# Reworking a nanobody against bacterial thioredoxin, one variant at a time

An exposed tryptophan is the most distinctive residue of this site. It sits beside the cysteine pair that thioredoxin uses to reduce disulfide bonds in other proteins. The target is bacterial thioredoxin, and the binder is a nanobody of 115 residues. All structures and binding outcomes here are computed; none has been measured.

Target, thioredoxin: MSANVTDVTDATFDTQVLKSDVPVLVDFWAEWCGPCKALAPHVHAVADEHAGKLKVVKLDIQTNQRSAMGNRVSSIPTLIVFKGGREVARQTGAAGGLQAIRRLVSSHV

Binder, starting design: EVQLVESGGGLVQTGDSLRLSCAASGSVTTIDVSAWFRQAPGKQRELVARVNKDGGTKYADFAKVRFTISRDTAKQTVYLQMSSLRPEDTAVYYCAVLQRLRLYWGQGTQVTVSS

Backbone model:
Amino acid sequence: MSANVTDVTDATFDTQVLKSDVPVLVDFWAEWCGPCKALAPHVHAVADEHAGKLKVVKLDIQTNQRSAMGNRVSSIPTLIVFKGGREVARQTGAAGGLQAIRRLVSSHV
Amino acid sequence: EVQLVESGGGLVQTGDSLRLSCAASGSVTTIDVSAWFRQAPGKQRELVARVNKDGGTKYADFAKVRFTISRDTAKQTVYLQMSSLRPEDTAVYYCAVLQRLRLYWGQGTQVTVSS
């Protein structure tokens, strides 16, 4: 378990994501989603690369459907960058691996 | 789009059995995972059971002995057979399917177990 990627829930989304003092990358995933699991090492790598400058969290859409619906997430994996309480970038799918995630966050950190 | 309709819920007594059904329609091609979840008042939604397209299953600990998930691929229907029901099984039960990386949910069916 990486100390730089933590779980969030419907109960903690507001405080951990929307009210965060730093940009937040949210990994919307599900345990039985193969591509989601394949993407996870890349998400951890980005979290480690930006420790202190970017908060990285994951949200299980099976059990946290309020946050998933509220952010219009119906496909997984989906990665969303939040800054100042607002979505500033989004990637649907796992295409492009680590470099795609690096690009997704680069202009916001 | 895939539509899911749950049925079979209701008010029952402790010790009763129920069979929940979830019919899938619309743009159904090959469903990768079918699952049942439940959500009791004030609690987070939790997995009850799932079945993969290859027939592999997983059950939550509370469900392993008393509940059985199955599916009829010809009818595009997934079932949850619930036996020996207890008041703590009271919840809205939701069907979910994963198809082409998209997660679809039904609207839920209420199961209420009185003591």
């Amino acid at each position: 378990m990486s100390a730089n990627v933590t779980d969030v829930t419907d109960a903690t989304f507001d405080t951990q994501v929307l009210k965060s003092d730093v940009p937040v990358l949210v990994d919307f995933w599900a345990e039985w989603c193969g591509p989601c699991k394949a993407l996870a090492p890349h998400v951890h790598a980005v979290a480690d690369e930006h420790a202190g400058k970017l908060k990285v969290v994951k949200l299980d859409i099976q059990t946290n459907q309020r946050s998933a619906m509220g952010n219009r997430v119906s496909s997984i994996p989906t990665l969303i960058v939040f800054k100042g309480g607002r979505e500033v970038a989004r990637q649907t799918g796992a295409a492009g691996g680590l470099q795609a995630i690096r690009r997704l966050v680069s202009s916001h950190v | 789009e895939v539509q899911l309709v749950e049925s079979g819920g209701g008010l029952v007594q402790t010790g009763d059995s129920l069979r929940l059904s979830c019919a899938a329609s619309g743009s159904v091609t090959t469903i990768d995972v079918s699952a049942w979840f439940r959500q009791a008042p004030g609690k987070q939604r939790e997995l009850v059971a799932r079945v993969n397209k290859d027939g592999g299953t997983k059950y939550a600990d509370f469900a392993k002995v008393r509940f059985t998930i199955s599916r009829d691929t010809a009818k595009q229907t997934v079932y949850l057979q619930m036996s020996s029901l207890r008041p703590e099984d009271t919840a809205v039960y939701y069907c979910a399917v994963l198809q082409r990386l998209r997660l679809y949910w039904g609207q839920g069916t209420q199961v209420t177990v009185s003591s």

Numbering runs sequentially along each chain. The tryptophan is thioredoxin's Trp32, flanked by acidic Glu31 and by Cys33. Around it lie Pro35, the loop from Ser74 to Pro77, and the Gly93-Ala94 turn. In the starting model, the binder's Val33 (CDR1), Arg50 (CDR2), and Leu98 and Leu103 (CDR3) all touch Trp32. Arg50 also forms a salt bridge with Glu31. The binder's framework residues Phe37, Gln44 and Arg45 reach the neighboring stretch from Gln62 to Gln65.

Each variant below is compared with the parent sequence, meaning the best design so far.

1. Is the V33I, L98Y variant predicted to be a stronger binder than the parent sequence?
Result: Yes, stronger by prediction. Ile33 in CDR1 still rests on the target's Trp32, as Val33 did, and Tyr98 in CDR3 keeps Leu98's contacts with Trp32 and Ile76. A larger side chain at each position may fill the surface better, but the two mutations are not separated. Both carry forward into the new parent sequence.

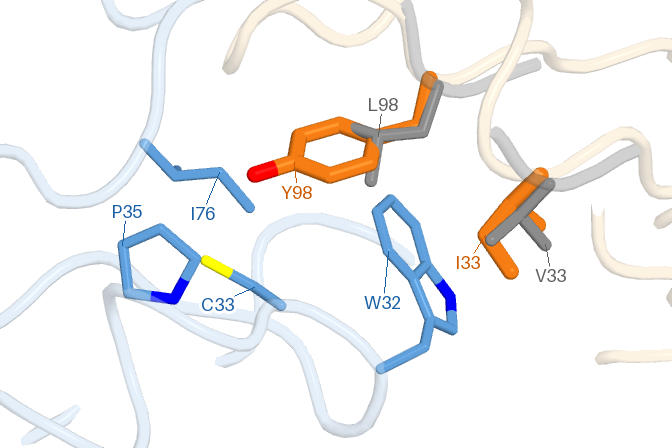
V33I and L98Y in the binder, near thioredoxin's Trp32, Cys33, Pro35 and Ile76; old side chains are gray, new ones orange and target residues blue. Each close-up shows one of several predicted models, with close polar atoms joined by dashes; the discussion ignores those that don't recur across predictions.

2. Which direction does the predicted affinity for thioredoxin move with Y98L, L101D?
Result: Downward. In CDR3, Tyr98 had touched the target's Trp32 and Ile76; Leu98 meets Pro35 instead. Leu101 had covered Pro35 and paired backbone to backbone with Ile76, whereas Asp101 turns to Gly93, Ala94 and Ala95. The binder settles in a different pose, so the loss can't be pinned on either mutation. The parent sequence stays.

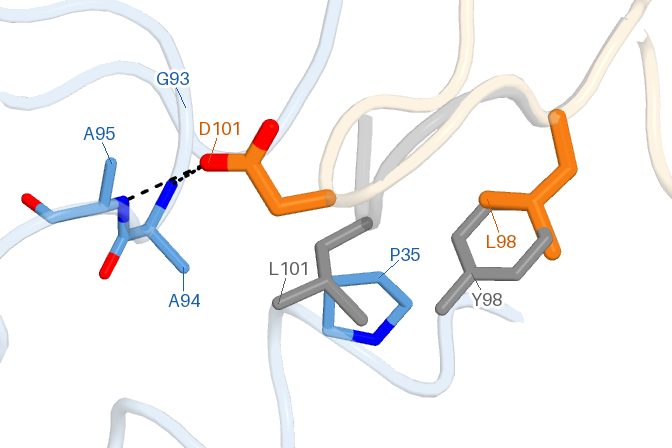
Y98L and L101D, with the old binder laid onto the new pose, near thioredoxin's Pro35, Gly93, Ala94 and Ala95.

3. We are deciding which designs to keep: should the Y98M, R102H variant bind the target worse than the parent sequence?
Result: No, about the same is expected. Met98 keeps Trp32 but gives up Ile76. His102, also in CDR3, loses Arg102's hydrogen bond to the target's Ser74 and keeps only Ser75. The binder's Gln44 gains a hydrogen bond to Thr63, which may offset some of this. The parent sequence is unchanged.

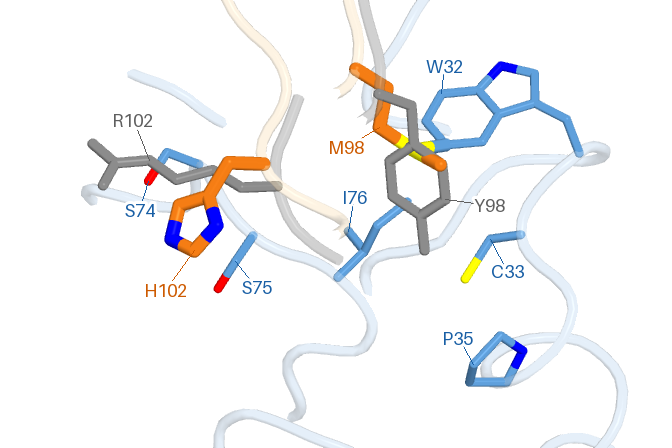
Y98M and R102H, near thioredoxin's Trp32, Cys33, Pro35, Ser74, Ser75 and Ile76.

4. Is the R50M, K58Y variant predicted to be a stronger binder?
Result: No, weaker by prediction. Both CDR2 positions held salt bridges with the target's Glu31, and Arg50 also lay against Trp32. Neither Met nor Tyr carries a positive charge, so both salt bridges must go, a likely reason for the drop. The variant's own placement is too uncertain to read new contacts from. Arg50 and Lys58 remain.

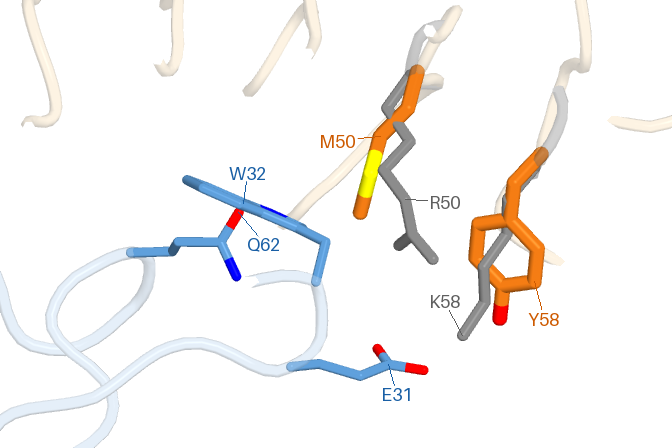
R50M and K58Y, laid onto the earlier design's pose, near thioredoxin's Glu31, Trp32 and Gln62.

5. Which direction does the predicted affinity move with Y98N?
Result: Downward. This mutation stands alone, so the loss belongs to position 98. Tyr98 had lain against the target's Trp32 and Ile76; Asn is smaller, polar and not aromatic, and probably suits that greasy surface poorly. The model gives no dependable position for Asn98. Tyr98 stays.

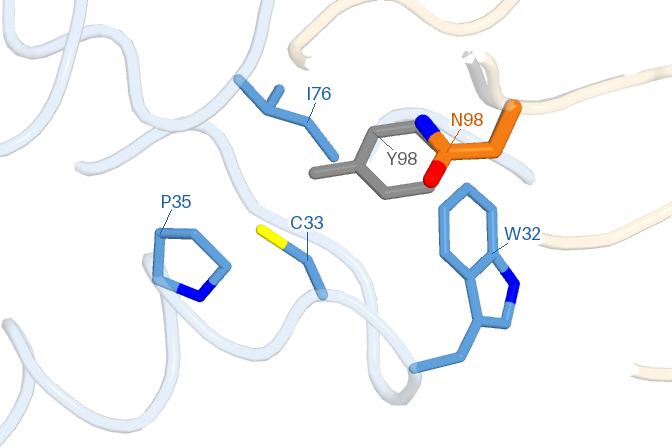
Y98N, laid onto the earlier design's pose, near thioredoxin's Trp32, Cys33, Pro35 and Ile76.

6. Still choosing what to keep: should the R50Y, L101E variant bind the target worse than the parent sequence?
Result: No, it should bind better, by prediction. In CDR2, Tyr50 replaces Arg50's salt bridge to Glu31 with a hydrogen bond and still touches Trp32. In CDR3, Glu101 keeps Leu101's contact with Pro35 and backbone pairing with Ile76. The pose shifts: Tyr98's side chain now hydrogen-bonds to Ile76's backbone, and the framework's Gln44 and Arg45 reach the target's Arg66 and Met69. Those new contacts may explain the gain, but neither mutation can claim it alone. Both join the parent sequence.

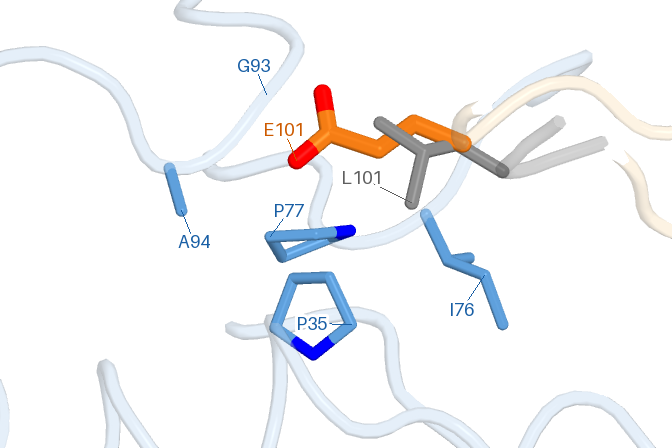
L101E, near thioredoxin's Pro35, Ile76, Pro77, Gly93 and Ala94.

7. Is the E101Y variant predicted to be a stronger binder?
Result: No, weaker by prediction. The change is isolated, yet Tyr101 retains both the contact with the target's Pro35 and the backbone pairing with Ile76. The only listed loss is elsewhere, where the binder's Gln44 leaves Arg66. These contacts don't fully explain the drop. Glu101 stays.

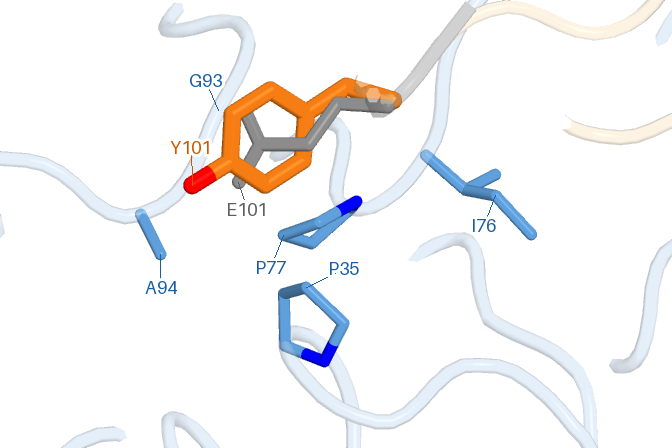
E101Y, near thioredoxin's Pro35, Ile76, Pro77, Gly93 and Ala94.

8. Which direction does the predicted affinity move with Y50R, Y98F?
Result: Downward, and by a wide margin. Arg50 restores a salt bridge with the target's Glu31 but loses Trp32. Phe98 keeps Trp32 and Ile76 but not Cys33, and without a hydroxyl it cannot make Tyr98's side-chain hydrogen bond to Ile76's backbone. The pose shifts too, and Glu101 leaves Pro35. The two mutations' shares are unknown, and the parent sequence holds.

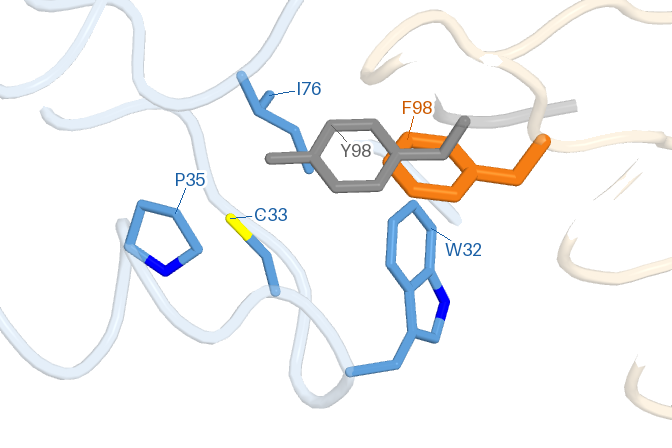
Y98F, near thioredoxin's Trp32, Cys33, Pro35 and Ile76.

9. For the keep-or-drop decision, should the I33D, Y50L variant bind the target worse than the parent sequence?
Result: Yes, far worse by prediction. Ile33 had covered the target's Trp32, and Tyr50 had touched it while hydrogen-bonding to Glu31. Asp33 puts a negative charge near a greasy ring and acidic Glu31, while Leu50 cannot make a side-chain hydrogen bond; both probably hurt. No trustworthy pose emerges, and the parent sequence remains.

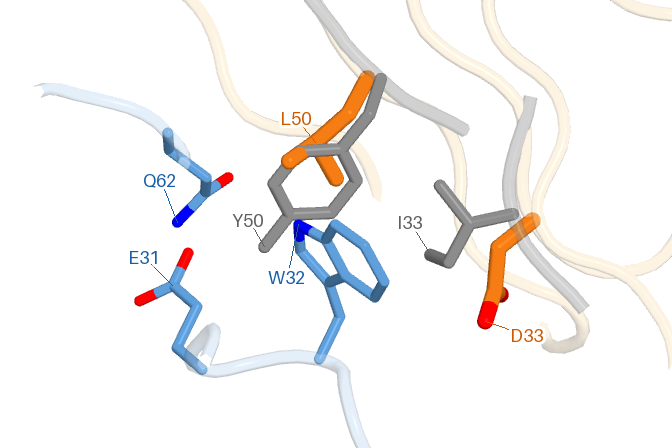
Y50L and I33D, laid onto the earlier design's pose, near thioredoxin's Glu31, Trp32 and Gln62.

10. Is the I33L, E101N variant predicted to be a stronger binder?
Result: No, much weaker by prediction. Ile33 had rested on the target's Trp32; Glu101 had touched Pro35 and paired through its backbone with Ile76. Leu33 is about as greasy as Ile, while Asn101 is shorter than Glu and uncharged. The model cannot place the variant reliably, so the cause stays open. Neither mutation is kept.

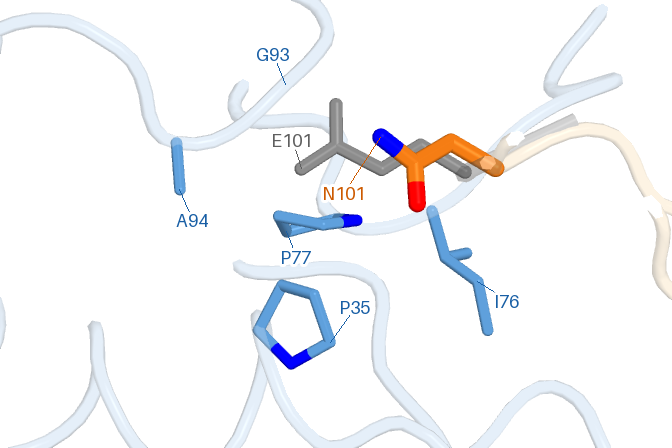
E101N, near thioredoxin's Pro35, Ile76, Pro77, Gly93 and Ala94.

11. Which direction does the predicted affinity move with I33M?
Result: Upward. This is a single mutation, and Met33 still lies on the target's Trp32. Around it, the binder's Tyr50 adds contacts with Glu31 and Gln62, and Leu103 gains Trp32 while leaving Ser74. Met's long, flexible, greasy side chain may let these neighbors settle more closely. Met33 enters the parent sequence.

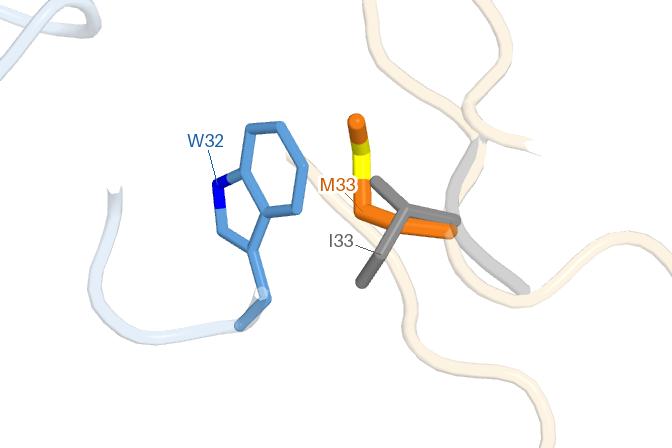
I33M, near thioredoxin's Trp32.

12. Should the K58Y, E101W variant be expected to bind the target worse than the parent sequence, if we are deciding whether to keep it?
Result: Yes, far worse by prediction. Tyr58 has no lasting contact where Lys58 made a salt bridge with the target's Glu31. Trp101 keeps Pro35 and the backbone pairing with Ile76, but loses Gly93 and the side-chain hydrogen bond that Glu101 makes to Ala94's backbone. The pose shifts, and Tyr50 also lets go of Glu31. Losing so much at Glu31 probably matters, though the mutations are not separated. Lys58 and Glu101 stay.

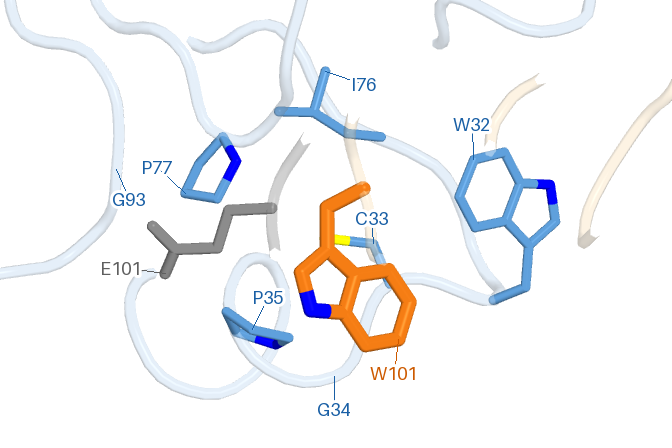
E101W, near thioredoxin's Trp32, Cys33, Gly34, Pro35, Ile76, Pro77 and Gly93.

13. Is the D54Y, Y98G variant predicted to be a stronger binder?
Result: No, much weaker by prediction. Asp54 in CDR2 had no lasting contact with the target. Tyr98 had touched Trp32, Cys33 and Ile76 and hydrogen-bonded to Ile76's backbone; Gly has no side chain to do any of that, which is the likelier cause. The variant's pose is unreliable, and the parent sequence stands.

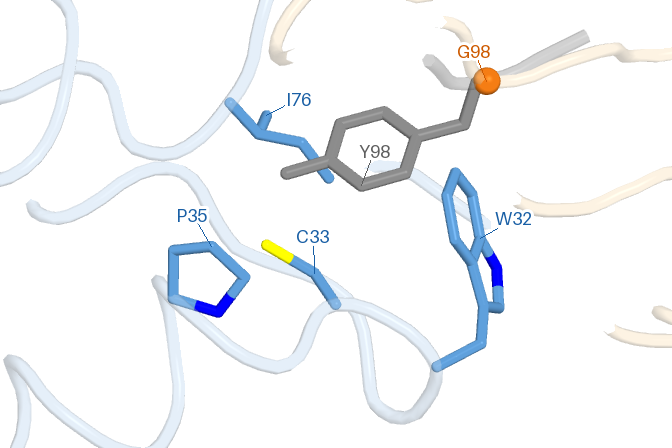
Y98G, near thioredoxin's Trp32, Cys33, Pro35 and Ile76.

14. Which direction does the predicted affinity move with E101Q, R102Y?
Result: Downward. Gln101 keeps the backbone pairing with the target's Ile76 but loses Pro35, Gly93 and the side-chain hydrogen bond to Ala94's backbone. Tyr102 rests on Ser75, where Arg102 had only grazed Ser74 and Ser75. The contacts lost at 101 may outweigh the one improved at 102. Both original residues stay.

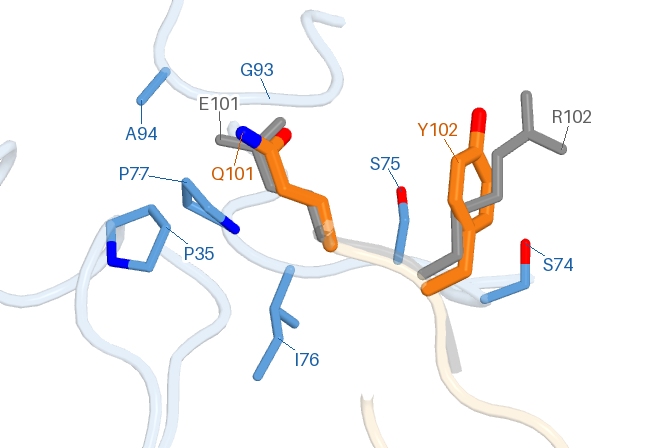
E101Q and R102Y, near thioredoxin's Pro35, Ser74, Ser75, Ile76, Pro77, Gly93 and Ala94.

15. Keep or discard: should the R102S variant bind the target worse than the parent sequence?
Result: No, about the same is predicted. Ser102 brushes the target's Ser74 and Ser75 as lightly as Arg102 did. With so little contact on either side of the change, a small effect makes sense. Arg102 remains.

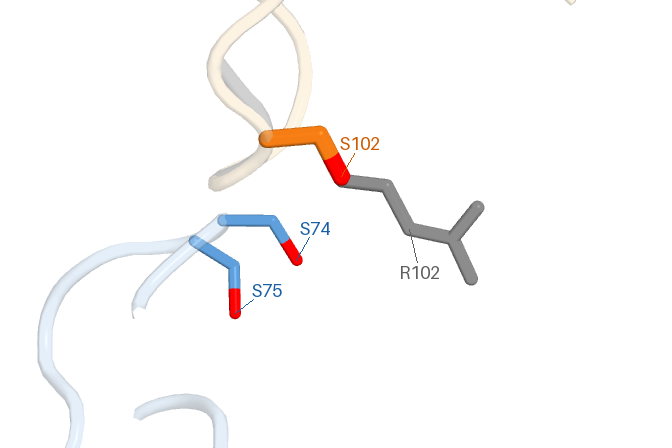
R102S, near thioredoxin's Ser74 and Ser75.

16. Is the Y50R, Y98M variant predicted to be a stronger binder?
Result: No, much weaker by prediction. Tyr50 had touched the target's Glu31, Trp32 and Gln62, with a hydrogen bond to Glu31. Tyr98 had covered Trp32, Cys33 and Ile76 and bonded to Ile76's backbone. Met98 cannot make that side-chain hydrogen bond, a plausible part of the loss. The modelled pose is unsettled, so the shares are unclear, and both tyrosines stay.

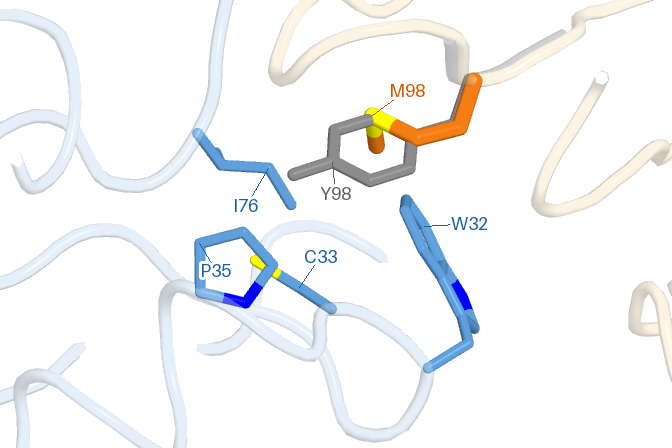
Y98M, laid onto the earlier design's pose, near thioredoxin's Trp32, Cys33, Pro35 and Ile76.

17. Which direction does the predicted affinity move with Y50R, E101R?
Result: Downward, by a large step. Tyr50 had served Glu31, Trp32 and Gln62 on the target, while Glu101 had served Pro35, Gly93, Ile76 and Ala94. Arg101 reverses the charge at its position, which may disrupt the arrangement there. No contacts can be read with confidence, and the parent sequence is retained.

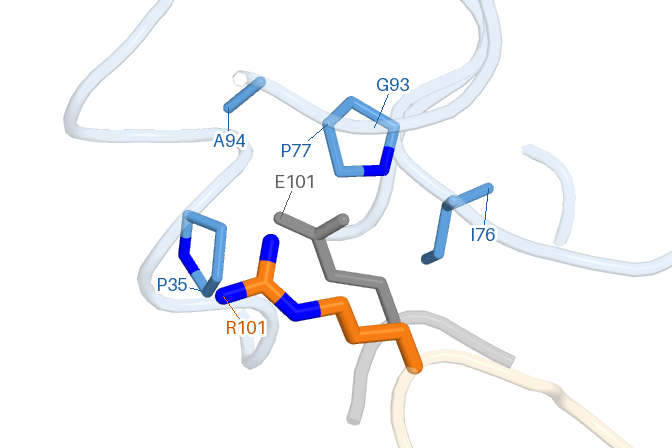
E101R, near thioredoxin's Pro35, Ile76, Pro77, Gly93 and Ala94.

18. In deciding what to keep, should we expect the K58I, Y98F variant to bind the target worse than the parent sequence?
Result: Yes, far worse by prediction. Ile58 has no charge, so Lys58's salt bridge with the target's Glu31 is lost. Phe98 lacks the hydroxyl behind Tyr98's hydrogen bond to Ile76's backbone. Both losses probably count, but the pose is too uncertain to divide them. The parent sequence is unchanged.

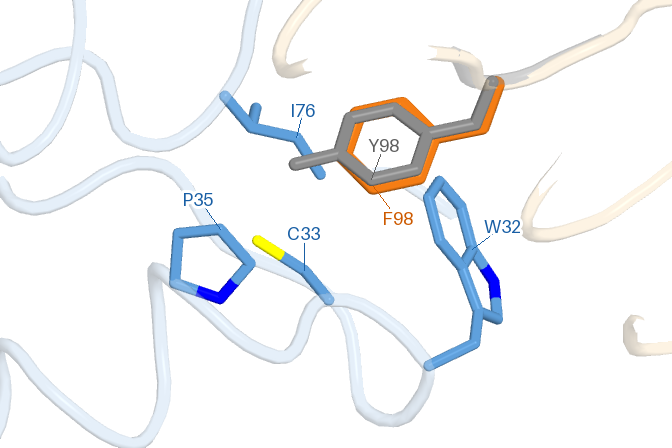
Y98F, laid onto the earlier design's pose, near thioredoxin's Trp32, Cys33, Pro35 and Ile76.

The overall best is therefore the parent sequence from variant 11. It differs from the start by V33M, R50Y, L98Y and L101E, and is predicted to bind far more strongly.

Binder, final design: EVQLVESGGGLVQTGDSLRLSCAASGSVTTIDMSAWFRQAPGKQRELVAYVNKDGGTKYADFAKVRFTISRDTAKQTVYLQMSSLRPEDTAVYYCAVYQRERLYWGQGTQVTVSS

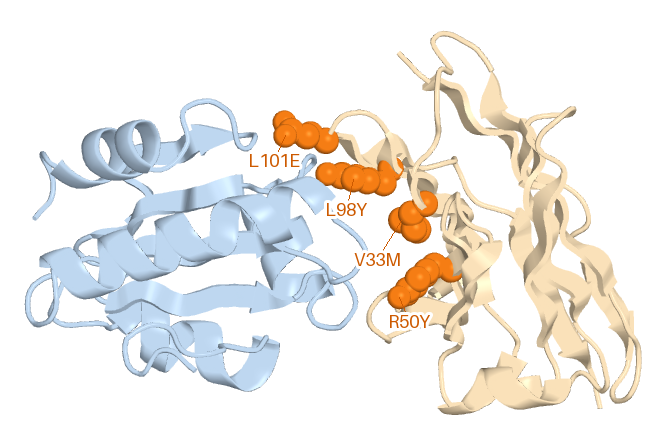
The whole final complex, with thioredoxin pale blue, the binder pale orange and the side chains that differ from the start shown as orange spheres.

## What this target wants from a binder

The predictions favor a binder that surrounds thioredoxin's Trp32 and anchors itself at the edges. At binder position 33, they favor a greasy side chain: Met beats Ile in a direct comparison. Asp and Leu appear only in losing pairs, so neither is judged alone.

Position 98 favors Tyr, which combines an aromatic face for Trp32 and Ile76 with a hydrogen bond to Ile76's backbone. Asn is worse on its own, and Gly and Phe fall in losing pairs. Met is tolerated in one early pair but not in a later one, so its standing is less certain.

Near the target's Glu31, Tyr50 and Lys58 work together in the final model. Tyr50 arrives in a winning pair, and every pair that replaces it loses; Arg50 is no substitute in this later setting, despite its charge. Every change to Lys58 also comes in a losing pair. Keeping a positive charge at 58 is sensible, though never tested alone.

Position 101 favors Glu, which reaches Pro35, Gly93 and Ala94's backbone. Tyr is worse by itself; Asn, Gln, Trp and Arg all sit in losing pairs. Position 102 matters less: Ser in place of Arg changes little.

The framework residues Phe37, Gln44 and Arg45 lie against the target's Gln65, Arg66 and Met69 in the final model. They were never mutated, so their importance remains open. Above all, the predictions advise against trading away the aromatic, hydrogen-bonding Tyr98 or stripping the partners from Glu31.